The starting design was a 66-residue minibinder against a (deoxy)nucleoside triphosphate pyrophosphohydrolase from Lunatimonas, and it lay with its helix and first strand against the enzyme. A structure prediction model supplied every structure and every effect on binding described here, and nothing was measured.

Target sequence: MIEVTCAVICLNGRILSVKRAMGKPRPGKWEFPGGKIKKGETEIDSLKREILEELGVEIVIGARLNPVEHSYPDIRIRLIPFLATVTNPAVRLVDHSELVWLPFEMLYELDWSEADLGVLDQLNAAKVFENNKPGRTNLRRA

Starting binder: MTVEEAFRIADKIEAAAERNSDSVDVFLTLKSDDVYLVFLRATKDGKTRRYRYRVRADLSVRLLRR

Structure prediction before any mutation:
């Protein structure tokens, strides 16, 4: 079983999702950014490294969420999600084909990697972002 | 351009569209280091229209063809 970390990066009511490059396994699927834990790394060190490599930013890591275990035909993974935010939001796309910043309610419209959908389900069930929309109502300034 | 600057522009686009729509959804993608695309999905009378705006580092905004 391969351990993989990922970051649920939220800024101003929008959540960052990235699209896997077409030359990788599960090509074109959406995921939360992250990667495999290397030998000798902690979960947090791994996540900070992967985010810096993939997006060019430093993150502030918040709560650790429950791991999601998933079996693909040729590999089993344990996906370990963390809530996070960025401190210097000059995000760059280095290794993924696309990124989007979406309100939580639109996330289910993406074609997620199966394990990452389990992370979405966890966030939804716990109502992590229920009241964290961008200022979209007439009762609030935009 | 920071992502927060792009978000503020997206919020303004959304607010303007909300005045003439039954529902509006807005999301953003990074096109290059200094360029964001803002996507607007607006529904009125059961019809949905999609618009793309290009936001550059000087905060200029251009509606792209559909």
């Amino acid at each position: 079983m391969i351990e993989v970390t990922c970051a649920v990066i939220c800024l101003n009511g929008r959540i960052l999702s990235v699209k896997r490059a077409m030359g990788k396994p599960r090509p074109g699927k959406w995921e939360f950014p992250g990667g495999k834990i290397k030998k000798g790394e902690t979960e947090i060190d791994s996540l900070k490294r992967e985010i810096l490599e993939e997006l060019g930013v430093e993150i502030v890591i918040g709560a650790r969420l429950n791991p999601v275990e998933h079996s693909y035909p040729d590999i089993r993974i344990r996906l370990i999600p963390f809530l996070a935010t960025v401190t210097n939001p000059a995000v760059r796309l280095v290794d993924h084909s696309e990124l989007v910043w979406l309100p939580f309610e639109m996330l289910y419209e993406l074609d997620w990697s199966e394990a990452d959908l389990g992370v979405l389900d966890q966030l939804n069930a716990a109502k992590v972002f229920e009241n964290n929309k961008p200022g979209r109502t007439n009762l609030r300034r935009a | 351009m920071t992502v927060e600057e792009a978000f503020r522009i997206a919020d303004k686009i959304e607010a303007a569209a909300e005045r003439n729509s039954d529902s509006v959804d807005v999301f953003l993608t990074l096109k290059s280091d200094d360029v964001y695309l803002v996507f607007l999905r607006a529904t009125k009378d059961g019809k949905t229209r999609r618009y793309r705006y290009r936001v550059r580092a000087d905060l200029s905004v251009r509606l792209l063809r559909r």

The binder's first strand ran beside the target strand carrying Leu99, Val100 and Trp101, with a backbone hydrogen bond from binder Leu28 to Trp101. On the binder's helix, Val3 and Phe7 covered target Pro89, Leu11 and Trp101. Salt bridges reached target Arg14, Glu109 and Arg136. Each variant was built on the best design so far, the incumbent, and compared with it.

The first variant changed binder phenylalanine 7 to tyrosine, alanine 10 to leucine and aspartate 11 to asparagine. Phe7 had rested on target Leu11, Asn12, Arg14 and Trp101, while Ala10 grazed Arg14 and Asp11 formed a salt bridge with it. The combination was predicted to diminish binding, and the model could not place the binder reliably. A hydroxyl may be unwelcome in the largely nonpolar site around Phe7, but the mutations could not be separated.

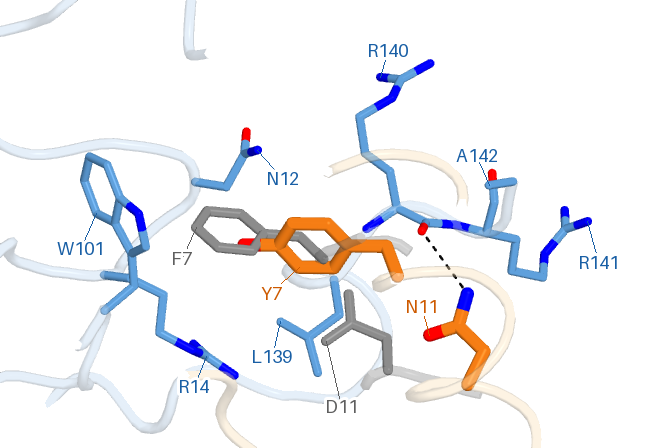
Phenylalanine 7 to tyrosine and aspartate 11 to asparagine near target Asn12, Arg14 and Trp101, with old side chains gray, new ones orange and target residues blue. Throughout, dashed lines are the polar contacts of just the one model drawn; the text counts only contacts that most of the models share.

Next came glutamate 4 to aspartate and serine 32 to glycine. Glu4 had leaned on target Pro89, and Ser32 had no lasting partner. The modelled interaction got weaker, leaving the binder's position uncertain. The shorter aspartate may have reached Pro89 less well, or glycine may have loosened the strand.

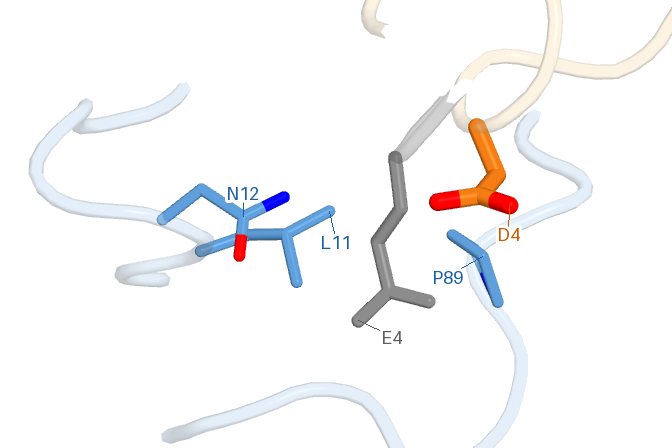
Glutamate 4 to aspartate beside target Leu11, Asn12 and Pro89.

Serine 32 to glycine was then tried alone, at a position without a regular target contact. It was predicted to destabilize the complex, again with no dependable placement. Contacts did not explain this, although glycine's flexibility could disorder the end of the binding strand.

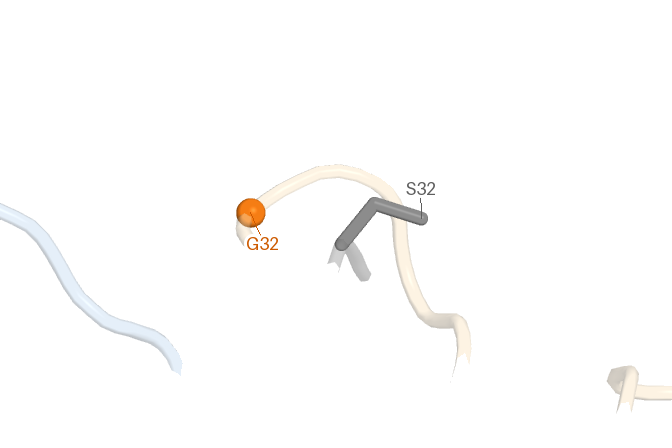
Serine 32 to glycine, overlaid on the earlier design's pose, with no target residue close enough to draw.

Another variant combined aspartate 11 to glutamate, isoleucine 13 to valine and threonine 29 to serine. Asp11 had paired with target Arg14, Ile13 had no stable contact, and Thr29 had touched target Val100 and hydrogen-bonded to the Leu99 backbone. The modelled interface deteriorated and no trustworthy arrangement emerged. All were conservative substitutions, and the cause remained unclear.

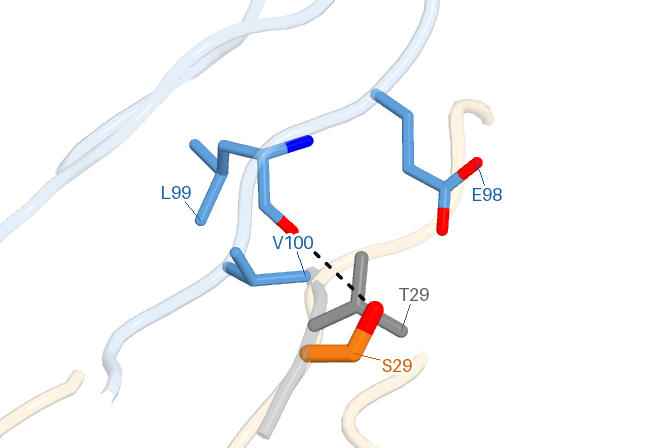
Threonine 29 to serine beside target Glu98, Leu99 and Val100.

Valine 3 to leucine, asparagine 20 to arginine, aspartate 25 to leucine and phenylalanine 27 to tyrosine followed together. Val3 had sat on target Pro89 and Trp101, and Asn20 had no partner. Asp25 had touched target Met106 and paired with Arg136, while Phe27 covered Val100, Leu102 and Met106. This set was predicted to boost binding and became the incumbent.

Leu3 now also reached target Leu11 and Val91, and Leu25 lay against Glu105 and Met106. Tyr27 kept the old ring's contacts, and Arg20 stayed uninvolved. Binder Glu14 and the Val26 backbone engaged target Arg14, and binder Leu28 settled against Trp101. Fuller nonpolar coverage plausibly outweighed the lost Asp25 salt bridge, though no single mutation could be credited.

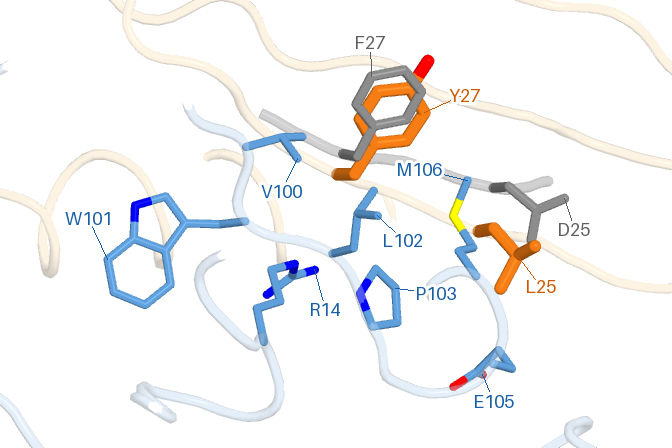
Phenylalanine 27 to tyrosine and aspartate 25 to leucine near target Val100, Leu102, Glu105 and Met106.

Threonine 29 to alanine removed the side chain that hydrogen-bonded to the target's Leu99 backbone. The modelled interaction got stronger, and the mutation was kept. Ala29 only brushed Leu99 and Val100, and binder Tyr27 lost its contact with Val100, but binder Leu30 gained a backbone hydrogen bond with Leu99. The hydroxyl had probably been competing with direct pairing between the strands.

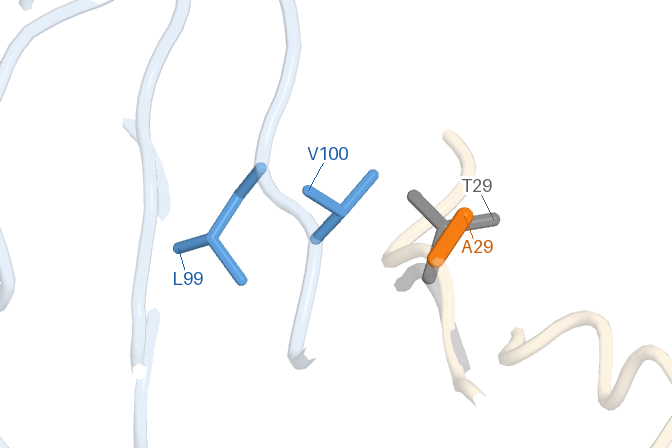
Threonine 29 to alanine beside target Leu99 and Val100.

Leucine 30 to methionine altered a residue that lay on target Arg92 and Leu99. Predicted binding was essentially unchanged, so the incumbent stayed. Met30 preserved the backbone bond and touched Leu93 and Leu99, while binder Lys31 met target Glu98. A flexible nonpolar chain of similar size apparently served equally well.

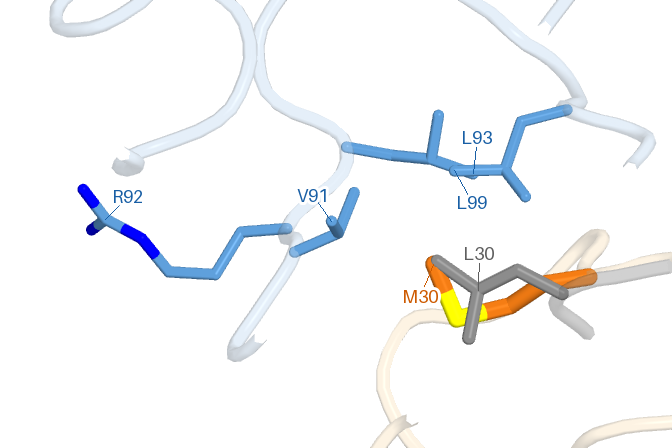
Leucine 30 to methionine among target Val91, Arg92, Leu93 and Leu99.

The next variant carried leucine 25 to arginine, valine 26 to glutamine, tyrosine 27 to valine and arginine 41 to lysine. Leu25 and Tyr27 had covered the target around Met106, the Val26 backbone had bonded to Arg14, and Arg41 had paired with Glu109. The modelled interface deteriorated sharply, and the binder could not be positioned with confidence. Adding charge while removing bulk over a nonpolar patch was one possible cause.

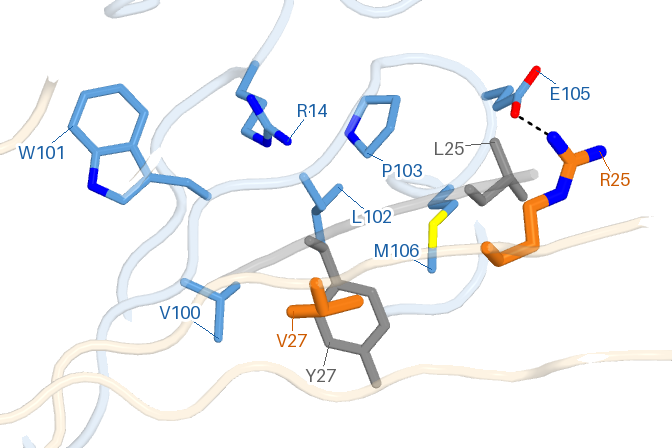
Tyrosine 27 to valine and leucine 25 to arginine near target Leu102, Glu105 and Met106.

Serine 32 to glycine returned on the current incumbent, where the serine still lacked a steady partner. It was predicted to diminish binding greatly, with no reliable docking. This again suggested a role for the serine in holding the binder's shape.

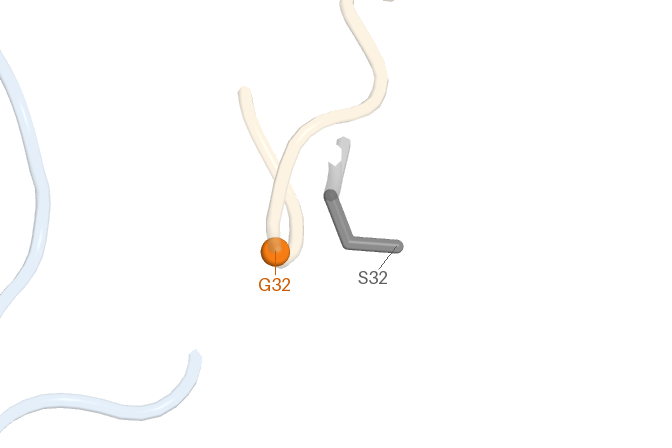
Serine 32 to glycine, with no target residue near enough to show.

Phenylalanine 7 to glutamate was combined with tyrosine 27 to tryptophan and leucine 30 to methionine. The old residues had covered, respectively, the target's Leu11 and Trp101 patch, Leu102 and Met106, and Arg92 and Leu99. The variant was predicted to destabilize the complex severely, and its placement was unresolved. Since methionine had been tolerated alone, suspicion fell on the charge at position 7 or the larger ring at 27.

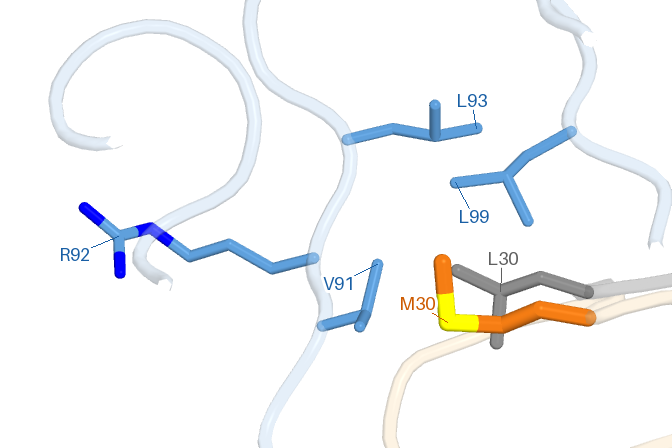
Leucine 30 to methionine, overlaid on the earlier design's pose, near target Val91, Arg92, Leu93 and Leu99.

Valine 55 to isoleucine, arginine 62 to leucine and arginine 65 to alanine involved residues with no persistent target contact. The modelled interaction got weaker. The replacements also stayed clear of the target. Binder Leu28 lost contact with target Arg14, although binder Leu3 touched Val91 and binder Lys31 paired with Glu98. These shifts offered no clear explanation.

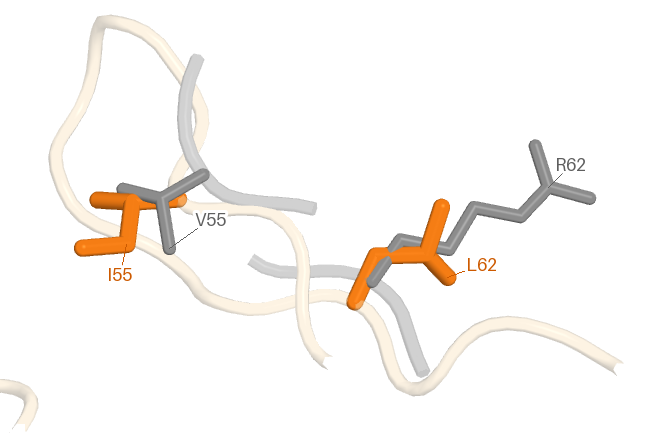
Valine 55 to isoleucine and arginine 62 to leucine, with no target residue within drawing range.

Isoleucine 9 to alanine was paired with alanine 10 to leucine. Ile9 had no regular partner, and Ala10 only skimmed target Arg14. The modelled interface improved, and both mutations were carried forward. Ala9 stayed uninvolved, but Leu10 pressed against Arg14, while binder Asp11 and Leu28 gave up their contacts with that arginine. Binder Thr2 left target Pro89, and the Leu3–Val91 and Lys31–Glu98 contacts reappeared. Leucine probably suited the arginine's nonpolar stem, which also suggested that it had not by itself caused the first variant's decline.

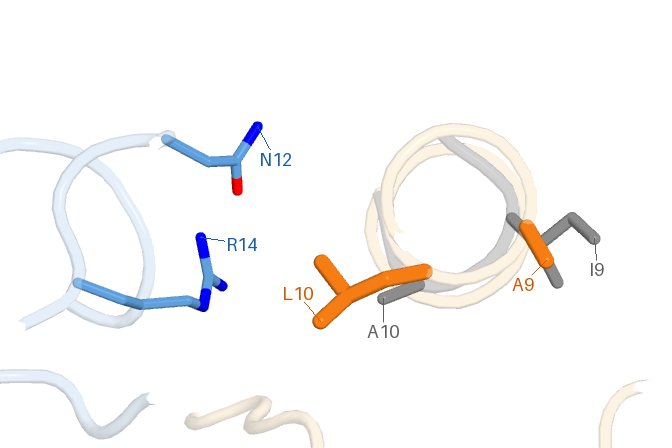
Alanine 10 to leucine and isoleucine 9 to alanine near target Asn12 and Arg14.

Leucine 10 to methionine, valine 24 to phenylalanine and leucine 30 to phenylalanine came next. Leu10 had rested on target Arg14 and Leu30 on Leu93 and Leu99, while Val24 had no fixed contact. The modelled interaction became much weaker, with no credible placement. Either new ring might have crowded its surroundings, but neither was tested alone.

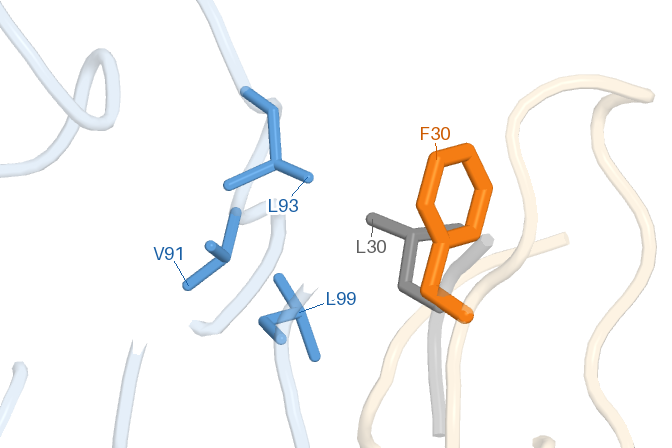
Leucine 30 to phenylalanine beside target Val91, Leu93 and Leu99.

Valine 26 to glycine, tyrosine 27 to valine and leucine 30 to histidine all lay along the binding strand. Val26 had bonded through its backbone to target Arg14, Tyr27 had covered Leu102 and Met106, and Leu30 had touched Leu93 and Leu99. The variant was predicted to diminish binding. The backbone bonds survived and Val27 touched Val100, Leu102 and Met106, but His30 no longer reached Leu93. Thinner nonpolar coverage or a floppier strand could have been responsible.

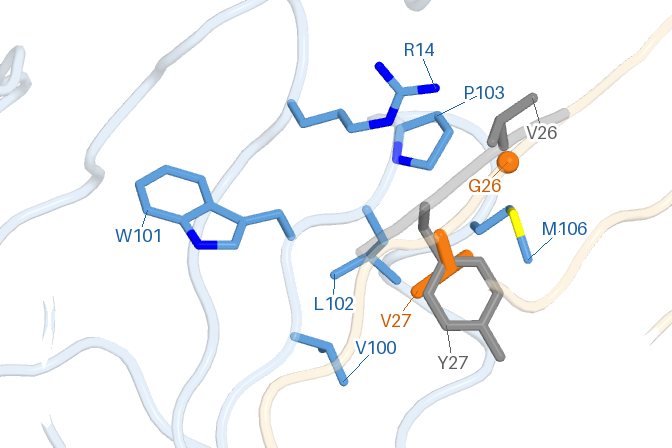
Tyrosine 27 to valine and valine 26 to glycine near target Arg14, Val100, Leu102 and Met106.

Serine 32 to glycine was also tried with tyrosine 51 to phenylalanine. Ser32 now grazed target Leu93, and Tyr51 had no consistent contact. The pair was predicted to destabilize the complex greatly, and the binder's location was uncertain. Given its earlier behavior, glycine was the likelier cause.

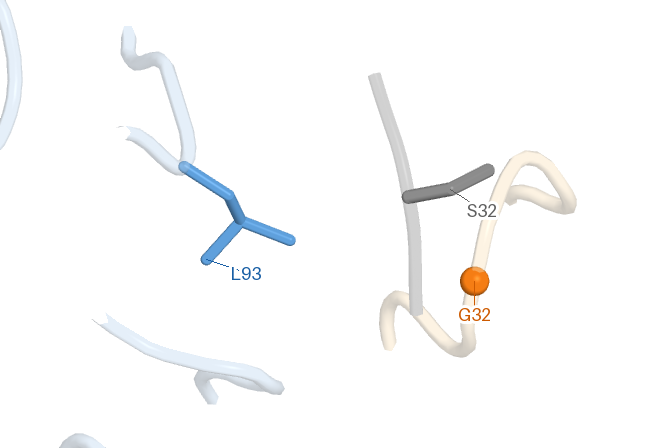
Serine 32 to glycine, overlaid on the earlier design's pose, beside target Leu93.

Aspartate 11 to glutamine came with arginine 50 to asparagine and valine 55 to isoleucine. Only Asp11 had engaged the target, by a hydrogen bond to Asn12. The mutations were predicted to boost binding and made a new incumbent. Gln11 merely brushed Asn12, and the others remained out of contact, so the contacts did not account for the gain.

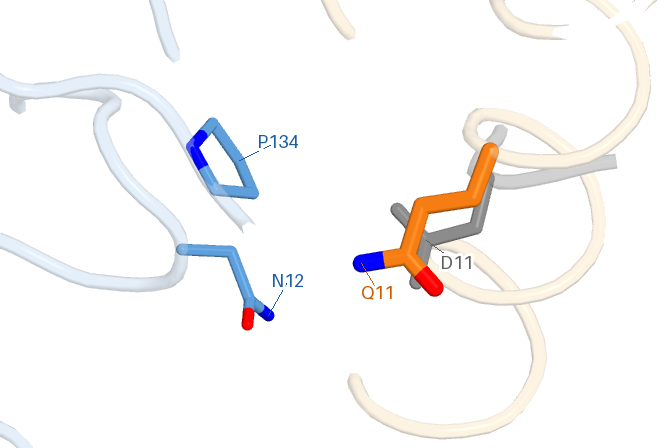
Aspartate 11 to glutamine near target Asn12 and Pro134.

Valine 26 to threonine, tyrosine 27 to phenylalanine, aspartate 33 to asparagine and leucine 37 to glutamate were then combined. Val26 had bonded to target Arg14, Tyr27 had covered Val100, Leu102 and Met106, and Asp33 had bonded to the Leu93 backbone. Leu37 had no partner. The modelled interaction held about level, and the incumbent remained. The old contacts persisted, Thr26 added a hydrogen bond to Arg14, and Asn33 leaned on Leu93. The tyrosine's hydroxyl therefore seemed dispensable.

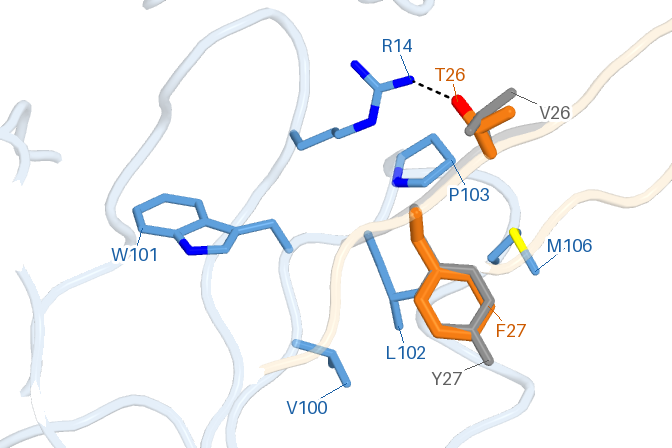
Tyrosine 27 to phenylalanine and valine 26 to threonine near target Arg14, Val100, Leu102 and Met106.

Glutamate 14 to aspartate shortened the binder side chain that formed a salt bridge with target Arg14. The modelled interface deteriorated. Asp14 scarcely reached the arginine, suggesting that the pairing needed glutamate's length as well as its charge.

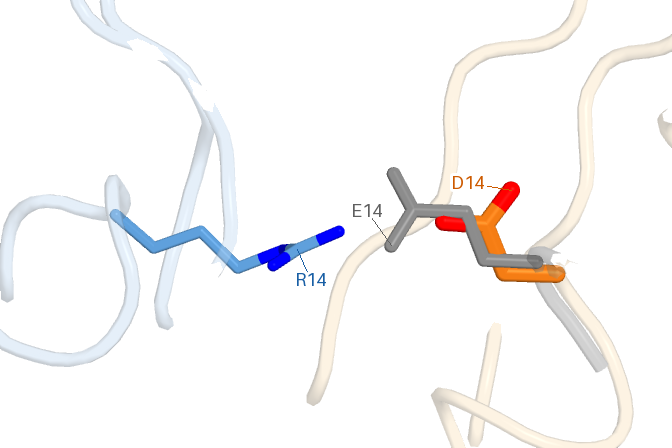
Glutamate 14 to aspartate opposite target Arg14.

Leucine 25 to valine trimmed a residue lying on target Glu105 and Met106. It was predicted to diminish binding. Val25 kept only Met106, and binder Tyr27 slipped from target Val100. Valine was probably too short to cover this end of the target helix.

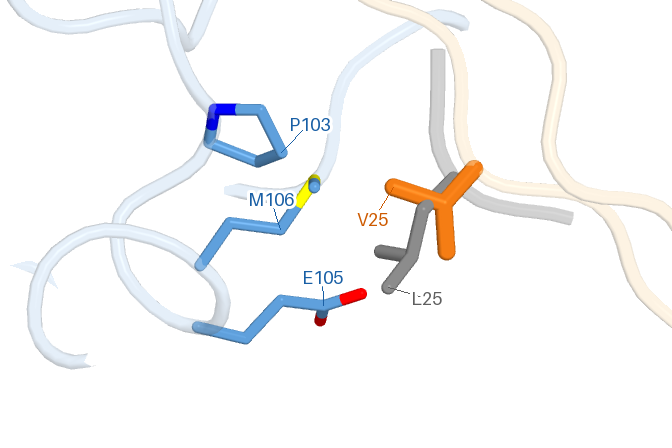
Leucine 25 to valine beside target Pro103, Glu105 and Met106.

The best design overall was the incumbent that introduced Gln11, Asn50 and Ile55. It also carried Leu3, Ala9, Leu10, Arg20, Leu25, Tyr27 and Ala29. Its predicted binding was far stronger than the starting design's, and its interface was modelled with confidence.

Final binder: MTLEEAFRALQKIEAAAERRSDSVLVYLALKSDDVYLVFLRATKDGKTRNYRYRIRADLSVRLLRR

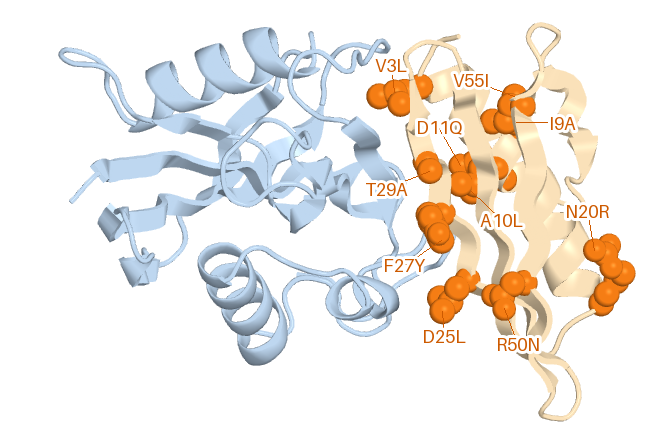
The final complex, with the target pale blue, the binder pale orange and side chains that differ from the start as orange spheres.

Overall, the predictions favored a binder strand paired through the backbones of Leu28 and Leu30 with target Trp101 and Leu99, helped by alanine at 29. They favored nonpolar cover on either side: Leu3 and Phe7 over target Leu11 and Trp101, leucine at 25 and phenylalanine or tyrosine at 27 around target Met106, and leucine or methionine at 30. Target Arg14 was best served by a full-length glutamate at binder position 14, with the Val26 backbone and probably Leu10 alongside. Binder Lys31 and Arg41 paired with target Glu98 and Glu109, though neither was tested alone.

The clearest things to avoid were glycine at 32 and shorter side chains at 14 and 25. Polar groups at 7, arginine at 25, valine or tryptophan at 27 and rings at 30 appeared only in combinations predicted to bind less well, so the case against each was less certain.